The target was a bacterial pyridoxamine 5'-phosphate oxidase N-terminal domain-containing protein.

Target sequence: MDNLQQRILDIIHKPQLAALATVTEKNNPWVRYVVTVGDGNLTLRCASFVESRKVSQITNNPNVHLTCGVSNLQEMHPYLQIQGQARVATDEVERHAFWNDMLASTFTGPDDPKYCVIVIEPYRIEYCTQGSDEPEVWTK

Starting minibinder sequence: QEFTEAELELLERMLMFFIAFLDDLEDLPGGPDGWRSMSRAERRERFERFFRVWWRMLERLRREQRQ

Structure prediction before any mutation:
């Protein structure tokens, strides 16, 4: 694992509030907030209702974009621009593997029929800092 | 009176999940099972459940810190 990949992982391995952009059937952008967690391969996951618009949109067009890692004007915090492809996982293995107690506020349990996991595979990530003219770029 | 660092981290996490919770409700399509058609009473019940779950996490954390 190179230095850039480790710095990206340092951001995403904890739950992050991310803006998740999808593409509608009319080829328009659509965005909402999600909470994502990344693994050691930089795969991102978030929970969702099976019947949500983002699930329908991802099923139709898997191209997604995310931003996460908060920056403010007073501090030089790094943030990420993430390009990837998403899929909807409804199988028991993915649901149980991702489940945690925080999800109980939204779903009744890992076997809740409304619960699914959105799996996001990045292919390009920009690691941005306010003190740099150019982002550092990770590619799969 | 003051929150511990661990309690502040839990509250920050709760706020992140609350924002996503609100967007999840708005991201549902309309109809019989859609959250947009949810009655005021049903929305209140979902909000109360959300905060009850996080309240229990906070209580558990405080008990662990006293040990």
């Amino acid at each position: 694992m190179d230095n850039l990949q480790q710095r990206i992982l340092d951001i995403i391995h904890k739950p992050q509030l991310a803006a998740l952009a999808t593409v509608t059937e009319k080829n328009n952008p659509w965005v909402r907030y999600v909470v994502t967690v990344g693994d050691g391969n930089l795969t991102l996951r978030c929970a969702s209702f099976v019947e949500s618009r983002k699930v329908s949109q991802i099923t139709n067009n898997p191209n997604v974009h995310l931003t996460c890692g908060v920056s403010n004007l007073q501090e030089m915090h790094p943030y990420l621009q993430i390009q990837g492809q998403a899929r909807v996982a409804t199988d028991e293995v993915e649901r149980h593997a991702f489940w945690n107690d925080m999800l109980a506020s939204t779903f009744t349990g890992p076997d809740d029929p409304k619960y699914c996991v959105i799996v996001i595979e990045p292919y390009r990530i920009e690691y941005c800092t306010q003190g740099s003219d150019e982002p550092e770029v990770w590619t799969k | 009176q003051e929150f511990t660092e661990a309690e502040l981290e839990l509250l920050e996490r709760m706020l992140m999940f609350f924002i996503a919770f609100l967007d999840d409700l708005e991201d549902l399509p309309g109809g019989p099972d859609g959250w947009r058609s949810m009655s005021r009473a049903e929305r209140r019940e979902r909000f109360e459940r959300f905060f009850r779950v996080w309240w229990r996490m906070l209580e558990r954390l405080r008990r662990e810190q006293r040990q």

All structures and binding effects were predicted computationally, and none was measured experimentally.

The first variant combined the binder mutations F17→Y, D23→S and D24→Q, and its predicted binding was, in a word, better. All three lay in helix 1. Y17 kept the packing against target V35 and M102 and also reached P15, while the smaller S23 gave up target R32 but still hydrogen-bonded to the Y33 backbone. Q24 exchanged a salt bridge with target K54 for hydrogen bonds to K54 and the A47 backbone. The gain could not be assigned to any one mutation, and all were carried forward in the current lead.

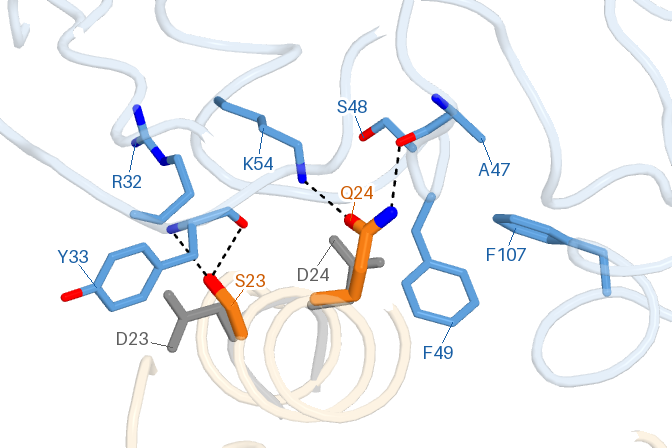
D24→Q and D23→S are shown with old side chains in gray, new ones in orange, and target residues, including Y33, A47 and K54, in blue. Only one of the repeated predictions is pictured each time, with dashes for its possible hydrogen bonds; the description keeps to bonds found in a majority of the models.

For M14→F, I19→V and R49→Q, the prediction was essentially unchanged binding. Binder position 14 had no stable contact before or after, and V19 still lay against target L17 and Y33. In helix 3, Q49 added hydrogen bonds to the target backbone at A104 and F107. Losses elsewhere may have offset these, since binder Y17 left target P15 and binder W54 lost its hydrogen bond to S105. The current lead was retained.

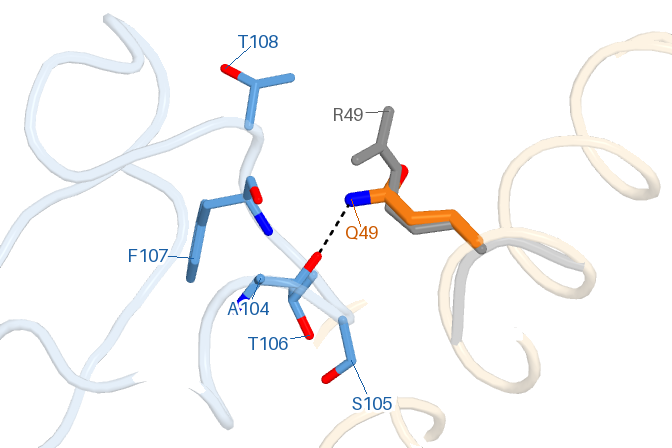
R49→Q is shown beside target A104, S105 and F107.

Compared with the current lead, the binder carrying D27→G and V53→K showed a large loss of predicted affinity. D27, at the end of helix 1, had formed salt bridges with target R32, R53 and K54, and V53 in binder helix 3 had rested against target A104 and S105. The variant could not be placed reliably on the target. Removing the carboxylate from a basic patch was a plausible cause, although the charge introduced at a packing position may also have mattered.

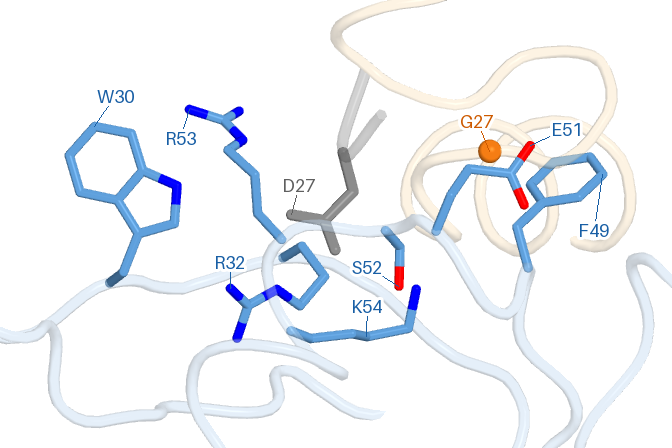
D27→G is shown near target R32, R53 and K54, with the variant superimposed on the earlier design's pose.

The predicted effect of S23→W, L28→W and R46→W could be summed up as far worse. W23 still touched target Y33 but lacked the serine's hydrogen bond to its backbone. W28, in the loop after helix 1, stayed on target F49, and W46 in helix 3 replaced a like-charge approach to target K114 with packing on F49 and T106. Binder Y17, F21 and Q24 lost their respective contacts with target P15, T106 and A47, suggesting that the added bulk had displaced helix 1.

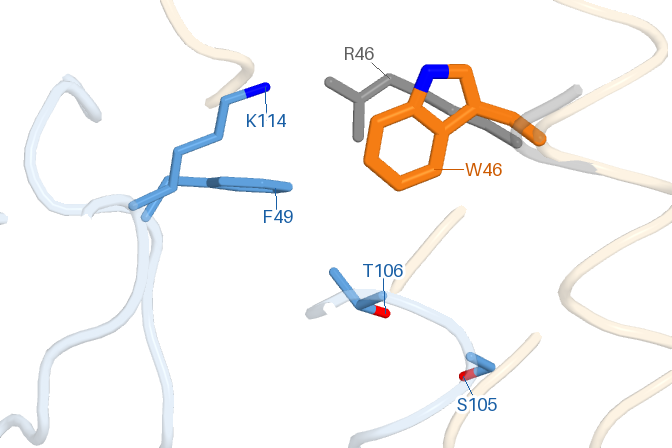
R46→W is shown with target F49, T106 and K114.

The pair I19→V and F21→M, both in helix 1, was predicted to reduce binding. The shorter V19 kept target L17 but lost Y33, whereas M21 met target T106 as the phenylalanine had. Packing of binder W54 on target M102 was among the losses elsewhere. Because I19→V had already appeared in a neutral variant, suspicion fell more on removal of the aromatic ring, though neither mutation was tested alone.

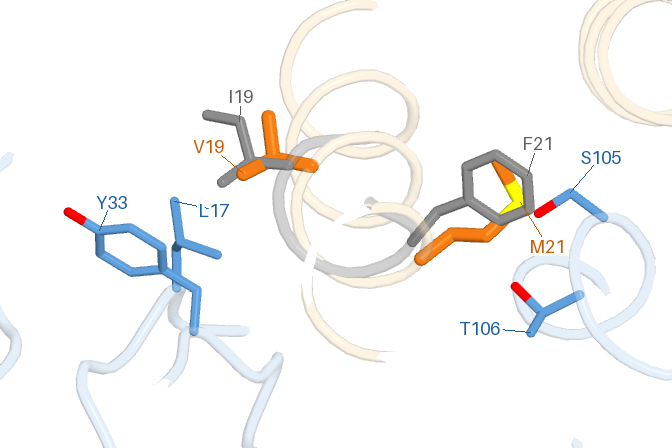
I19→V and F21→M are shown with target L17, Y33 and T106.

Relative to the current lead, A20→M, S23→I and P29→S caused a steep fall in computed affinity. Previously, binder A20 had sat against target V34, S23 had bonded to the Y33 backbone, and the loop residue P29 had touched target E51. No trustworthy binding arrangement emerged for the variant. Since positions 20 and 23 held small residues facing a target strand, their enlargement may have prevented the helix from approaching closely.

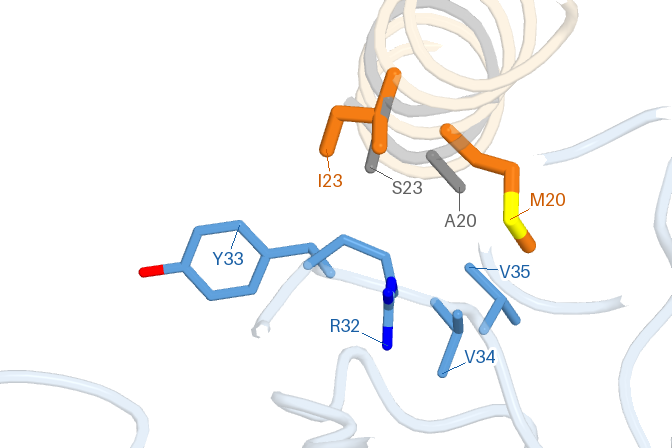
A20→M and S23→I are shown beside target R32, Y33, V34 and V35.

For S23→I, D27→Y and L28→I, the modelled outcome was, in short, much worse. The position of the binder was too uncertain for new contacts to be read. Isoleucine lacked the hydroxyl of S23, and tyrosine could not reproduce the salt bridges from D27 to target R32, R53 and K54. These were likely liabilities, but their effects could not be separated from that of reshaping the binder's loop contact with target F49.

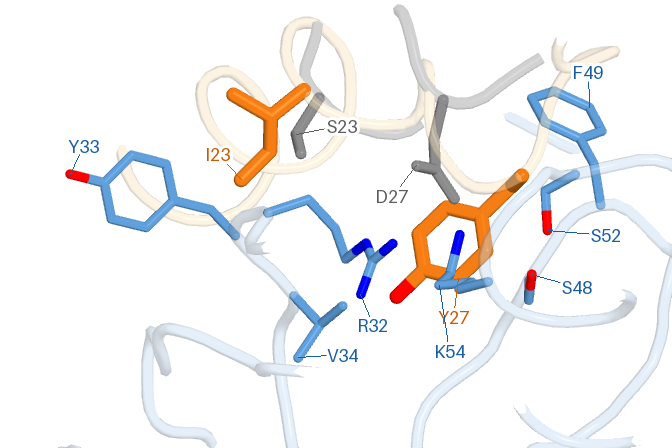
D27→Y and S23→I are shown near target R32, Y33 and K54, with the variant overlaid on the earlier design's pose.

The prediction for L25→V and L28→W was sharply reduced binding. Both leucines had packed against target F49; W28 maintained that contact, but V25 no longer engaged the target consistently. Binder Y17, F21 and Q24 lost the same contacts as in the earlier variant containing W28. This recurrence suggested that the large indole fitted poorly, although a β-branched valine could also have unsettled helix 1.

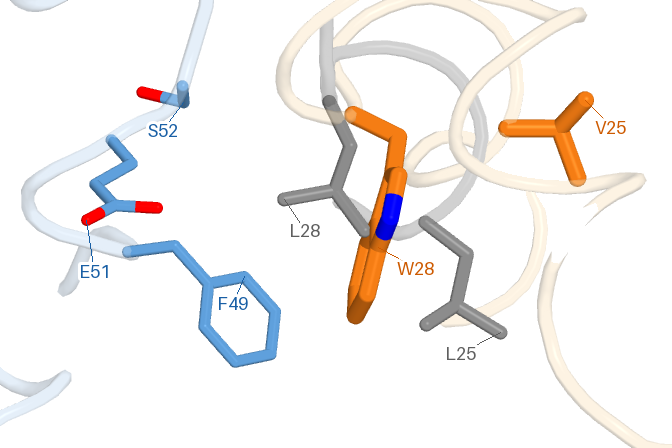
L28→W and L25→V are shown with target F49, E51 and S52.

Against the current lead, the binder carrying E26→T and L28→M showed little change in predicted affinity. Position 26 bonded to target R53 through its backbone, which threonine did as well. The flexible M28 kept target F49 and added packing on E51 and S52 and a backbone hydrogen bond to R53. Neighbouring binder residues D27 and P29 lost some packing, perhaps cancelling the gain, and the mutations were not carried forward.

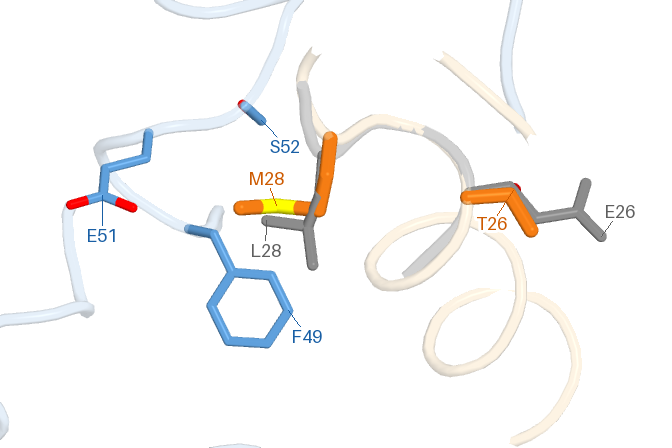
L28→M and E26→T are shown beside target F49, E51 and S52.

Taken together, Q24→I, L28→K and R46→K were far worse for predicted binding. I24 retained packing on target F49, but its nonpolar side chain could not hydrogen-bond to A47 or K54. K28 left F49 and only grazed target R53, while K46 made no lasting contact. Binder L25 also lost F49, so the result probably reflected erosion of both polar and hydrophobic contacts in this region.

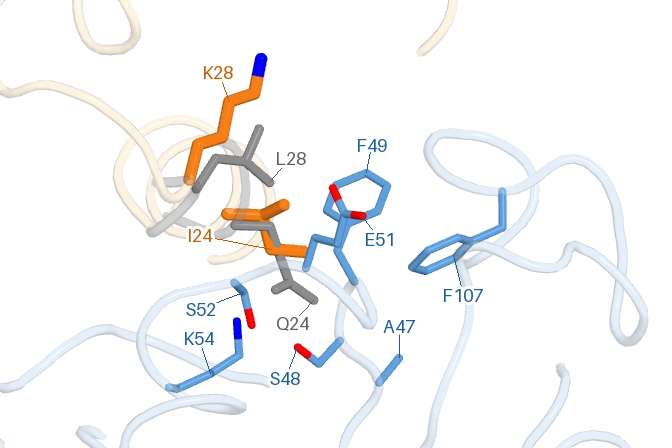
Q24→I and L28→K are shown with target A47, F49 and K54.

A20→F, Q24→Y and R46→M were predicted to weaken binding greatly. F20 contacted target V35, A47 and T106 in place of V34, and Y24 kept F49 without the glutamine's hydrogen bonds. M46 removed the positive charge near target K114 but found no stable partner. Binder F21 and L25 lost target T106 and F49, respectively, as might be expected if the new rings held helix 1 away from the surface.

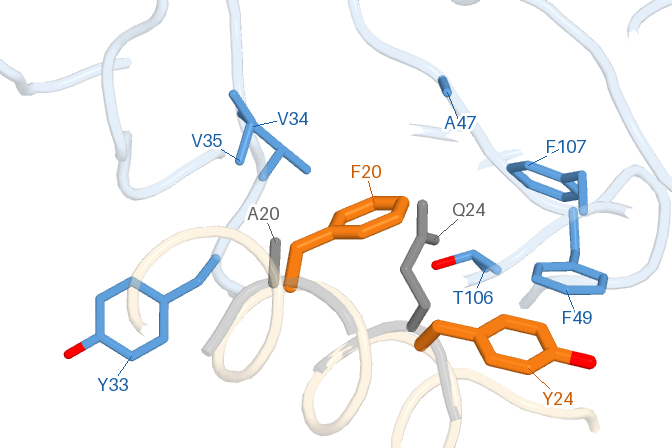
A20→F and Q24→Y are shown among target V34, V35, A47, F49 and T106.

In comparison with the current lead, the variant with A20→V, Q24→H and L28→E had much lower computed affinity. V20 added target Y33 to its V34 contact, but binder S23 lost its own packing on Y33. H24 touched target F49 without bonding to A47 or K54, and the charged E28 disengaged from F49. New hydrogen bonds from binder R49 to the target backbone at A104 and F107 evidently did not compensate.

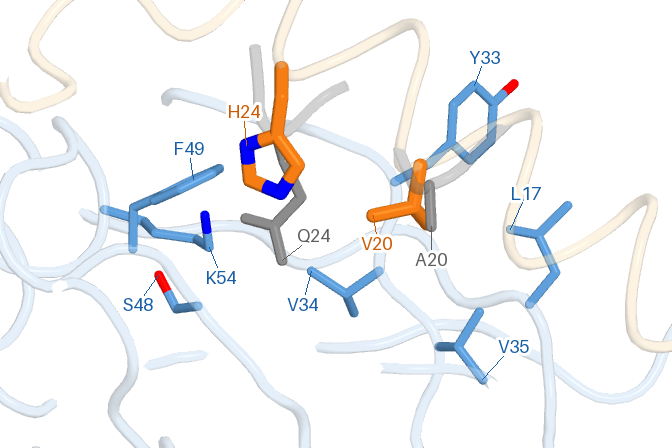
Q24→H and A20→V are shown with target Y33, V34, F49 and K54.

The predicted result of E5→P and F50→A was, in a word, worse. Position 5 in helix 1 had no persistent target contact in either form. A50 still touched target S105, but its helix 3 neighbours R49 and V53 no longer did. The phenylalanine may have supported the local packing, or proline may have disturbed its helix; the contacts did not settle the question.

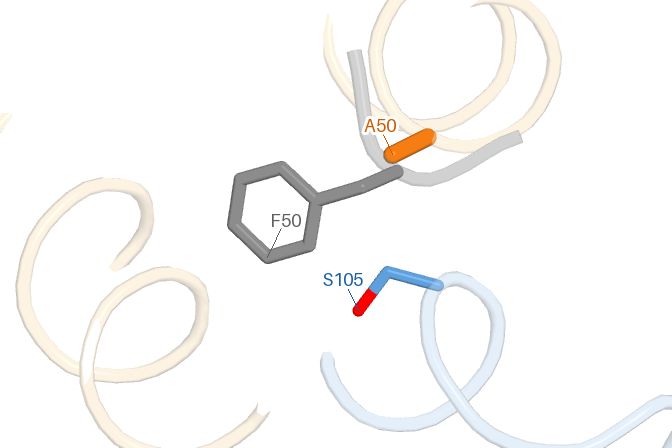
F50→A is shown beside target S105.

For E26→L, L28→F and M57→E, the calculation indicated greatly reduced binding. L26 preserved the backbone hydrogen bond to target R53, and F28 kept F49 while adding contacts with E51 and R53. In helix 3, E57 stayed on target M102 but lost D101, and binder R13 and Y17 both lost M102. A carboxylate placed near the acidic D101 and nonpolar M102 may have disrupted this patch, though an aromatic residue at position 28 could also have contributed.

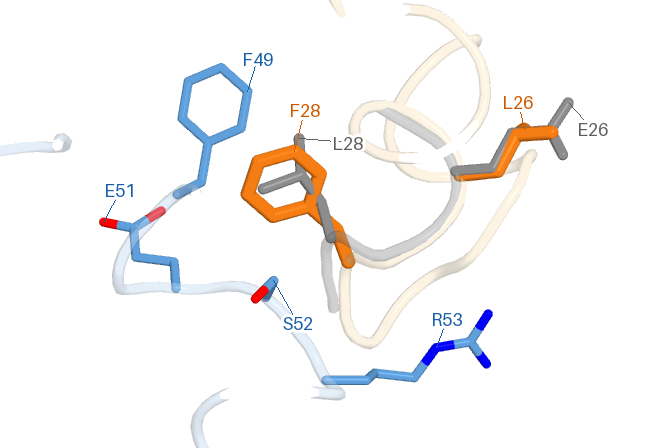
L28→F and E26→L are shown with target F49, E51 and R53.

Compared with the current lead, the binder carrying R13→L and Q24→E showed a gain in predicted affinity. In helix 1, L13 kept target M102 and added P15, both suitable partners for an aliphatic side chain. E24 formed a salt bridge with target K54, packed on S48 and F49, and hydrogen-bonded to the backbone of F49 instead of A47. Glutamate thus appeared to unite the charge of the original aspartate with the reach of glutamine, although its contribution was not isolated. Despite some lost packing, including that of binder Y17 on target P15, this variant became the current lead.

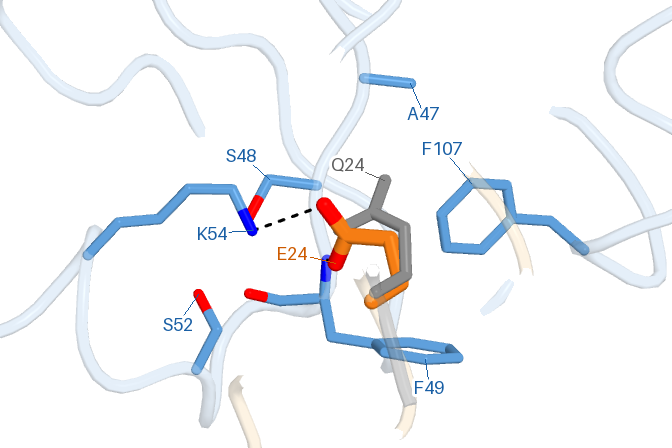
Q24→E is shown with target A47, S48, F49 and K54.

The predicted effect of G31→R, M57→L and Q65→E on this new lead was best described as neutral. The loop residue G31 had only brushed target R53, and R31 made no stable contact, nor did either residue at binder position 65. L57 preserved the methionine's packing on target M102, consistent with a conservative hydrophobic exchange. The current lead was kept.

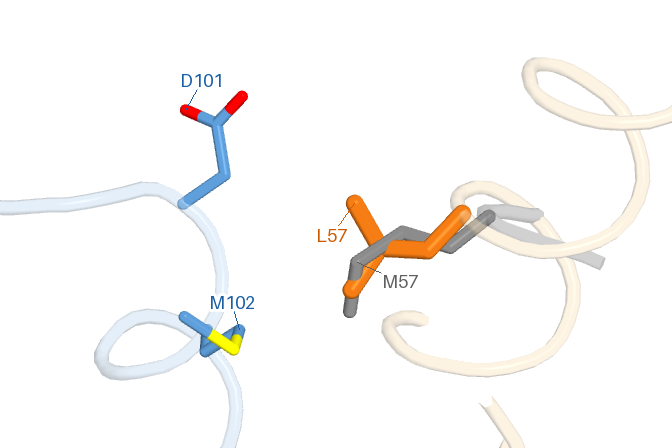
M57→L is shown beside target D101 and M102.

The best design overall carried R13→L, F17→Y, D23→S and D24→E relative to the starting binder, and was predicted to bind far better, with a confidently modelled interface.

Final sequence: QEFTEAELELLELMLMYFIAFLSELEDLPGGPDGWRSMSRAERRERFERFFRVWWRMLERLRREQRQ

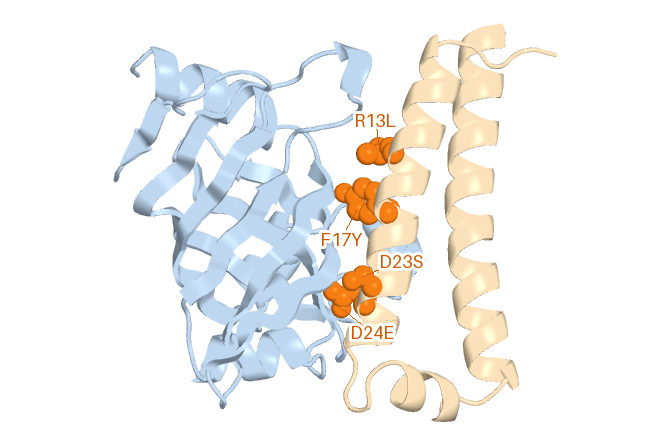
The final complex is shown with the target in pale blue, the binder in pale orange, and side chains that differ from the start as orange spheres.

The predictions favored a binder whose helix 1 lay close to the target strands and presented acidic side chains to the basic patch, with E24 pairing with target K54 and D27 with R32 and K54. They favored small residues at binder positions 20 and 23, opposite target V34 and Y33, and aliphatic packing on target F49 from L25 and from leucine or methionine at position 28. Largely nonpolar contacts completed the interface: binder L13, Y17, W54 and methionine or leucine at 57 surrounded target M102, M16 and I19 met target L17, and F21 and F50 met target T106 and S105, respectively.

Predicted binding fell in variants that enlarged binder A20 or S23, removed the carboxylate at 27, lost the polar contacts at 24, placed an aromatic or charged residue at 28, or put an acid at 57. It also fell in those that replaced F21, L25 or F50. Because the mutations always came in combination, these preferences remained inferences, but additional contacts generally brought no predicted benefit when the established ones along helix 1 were disturbed.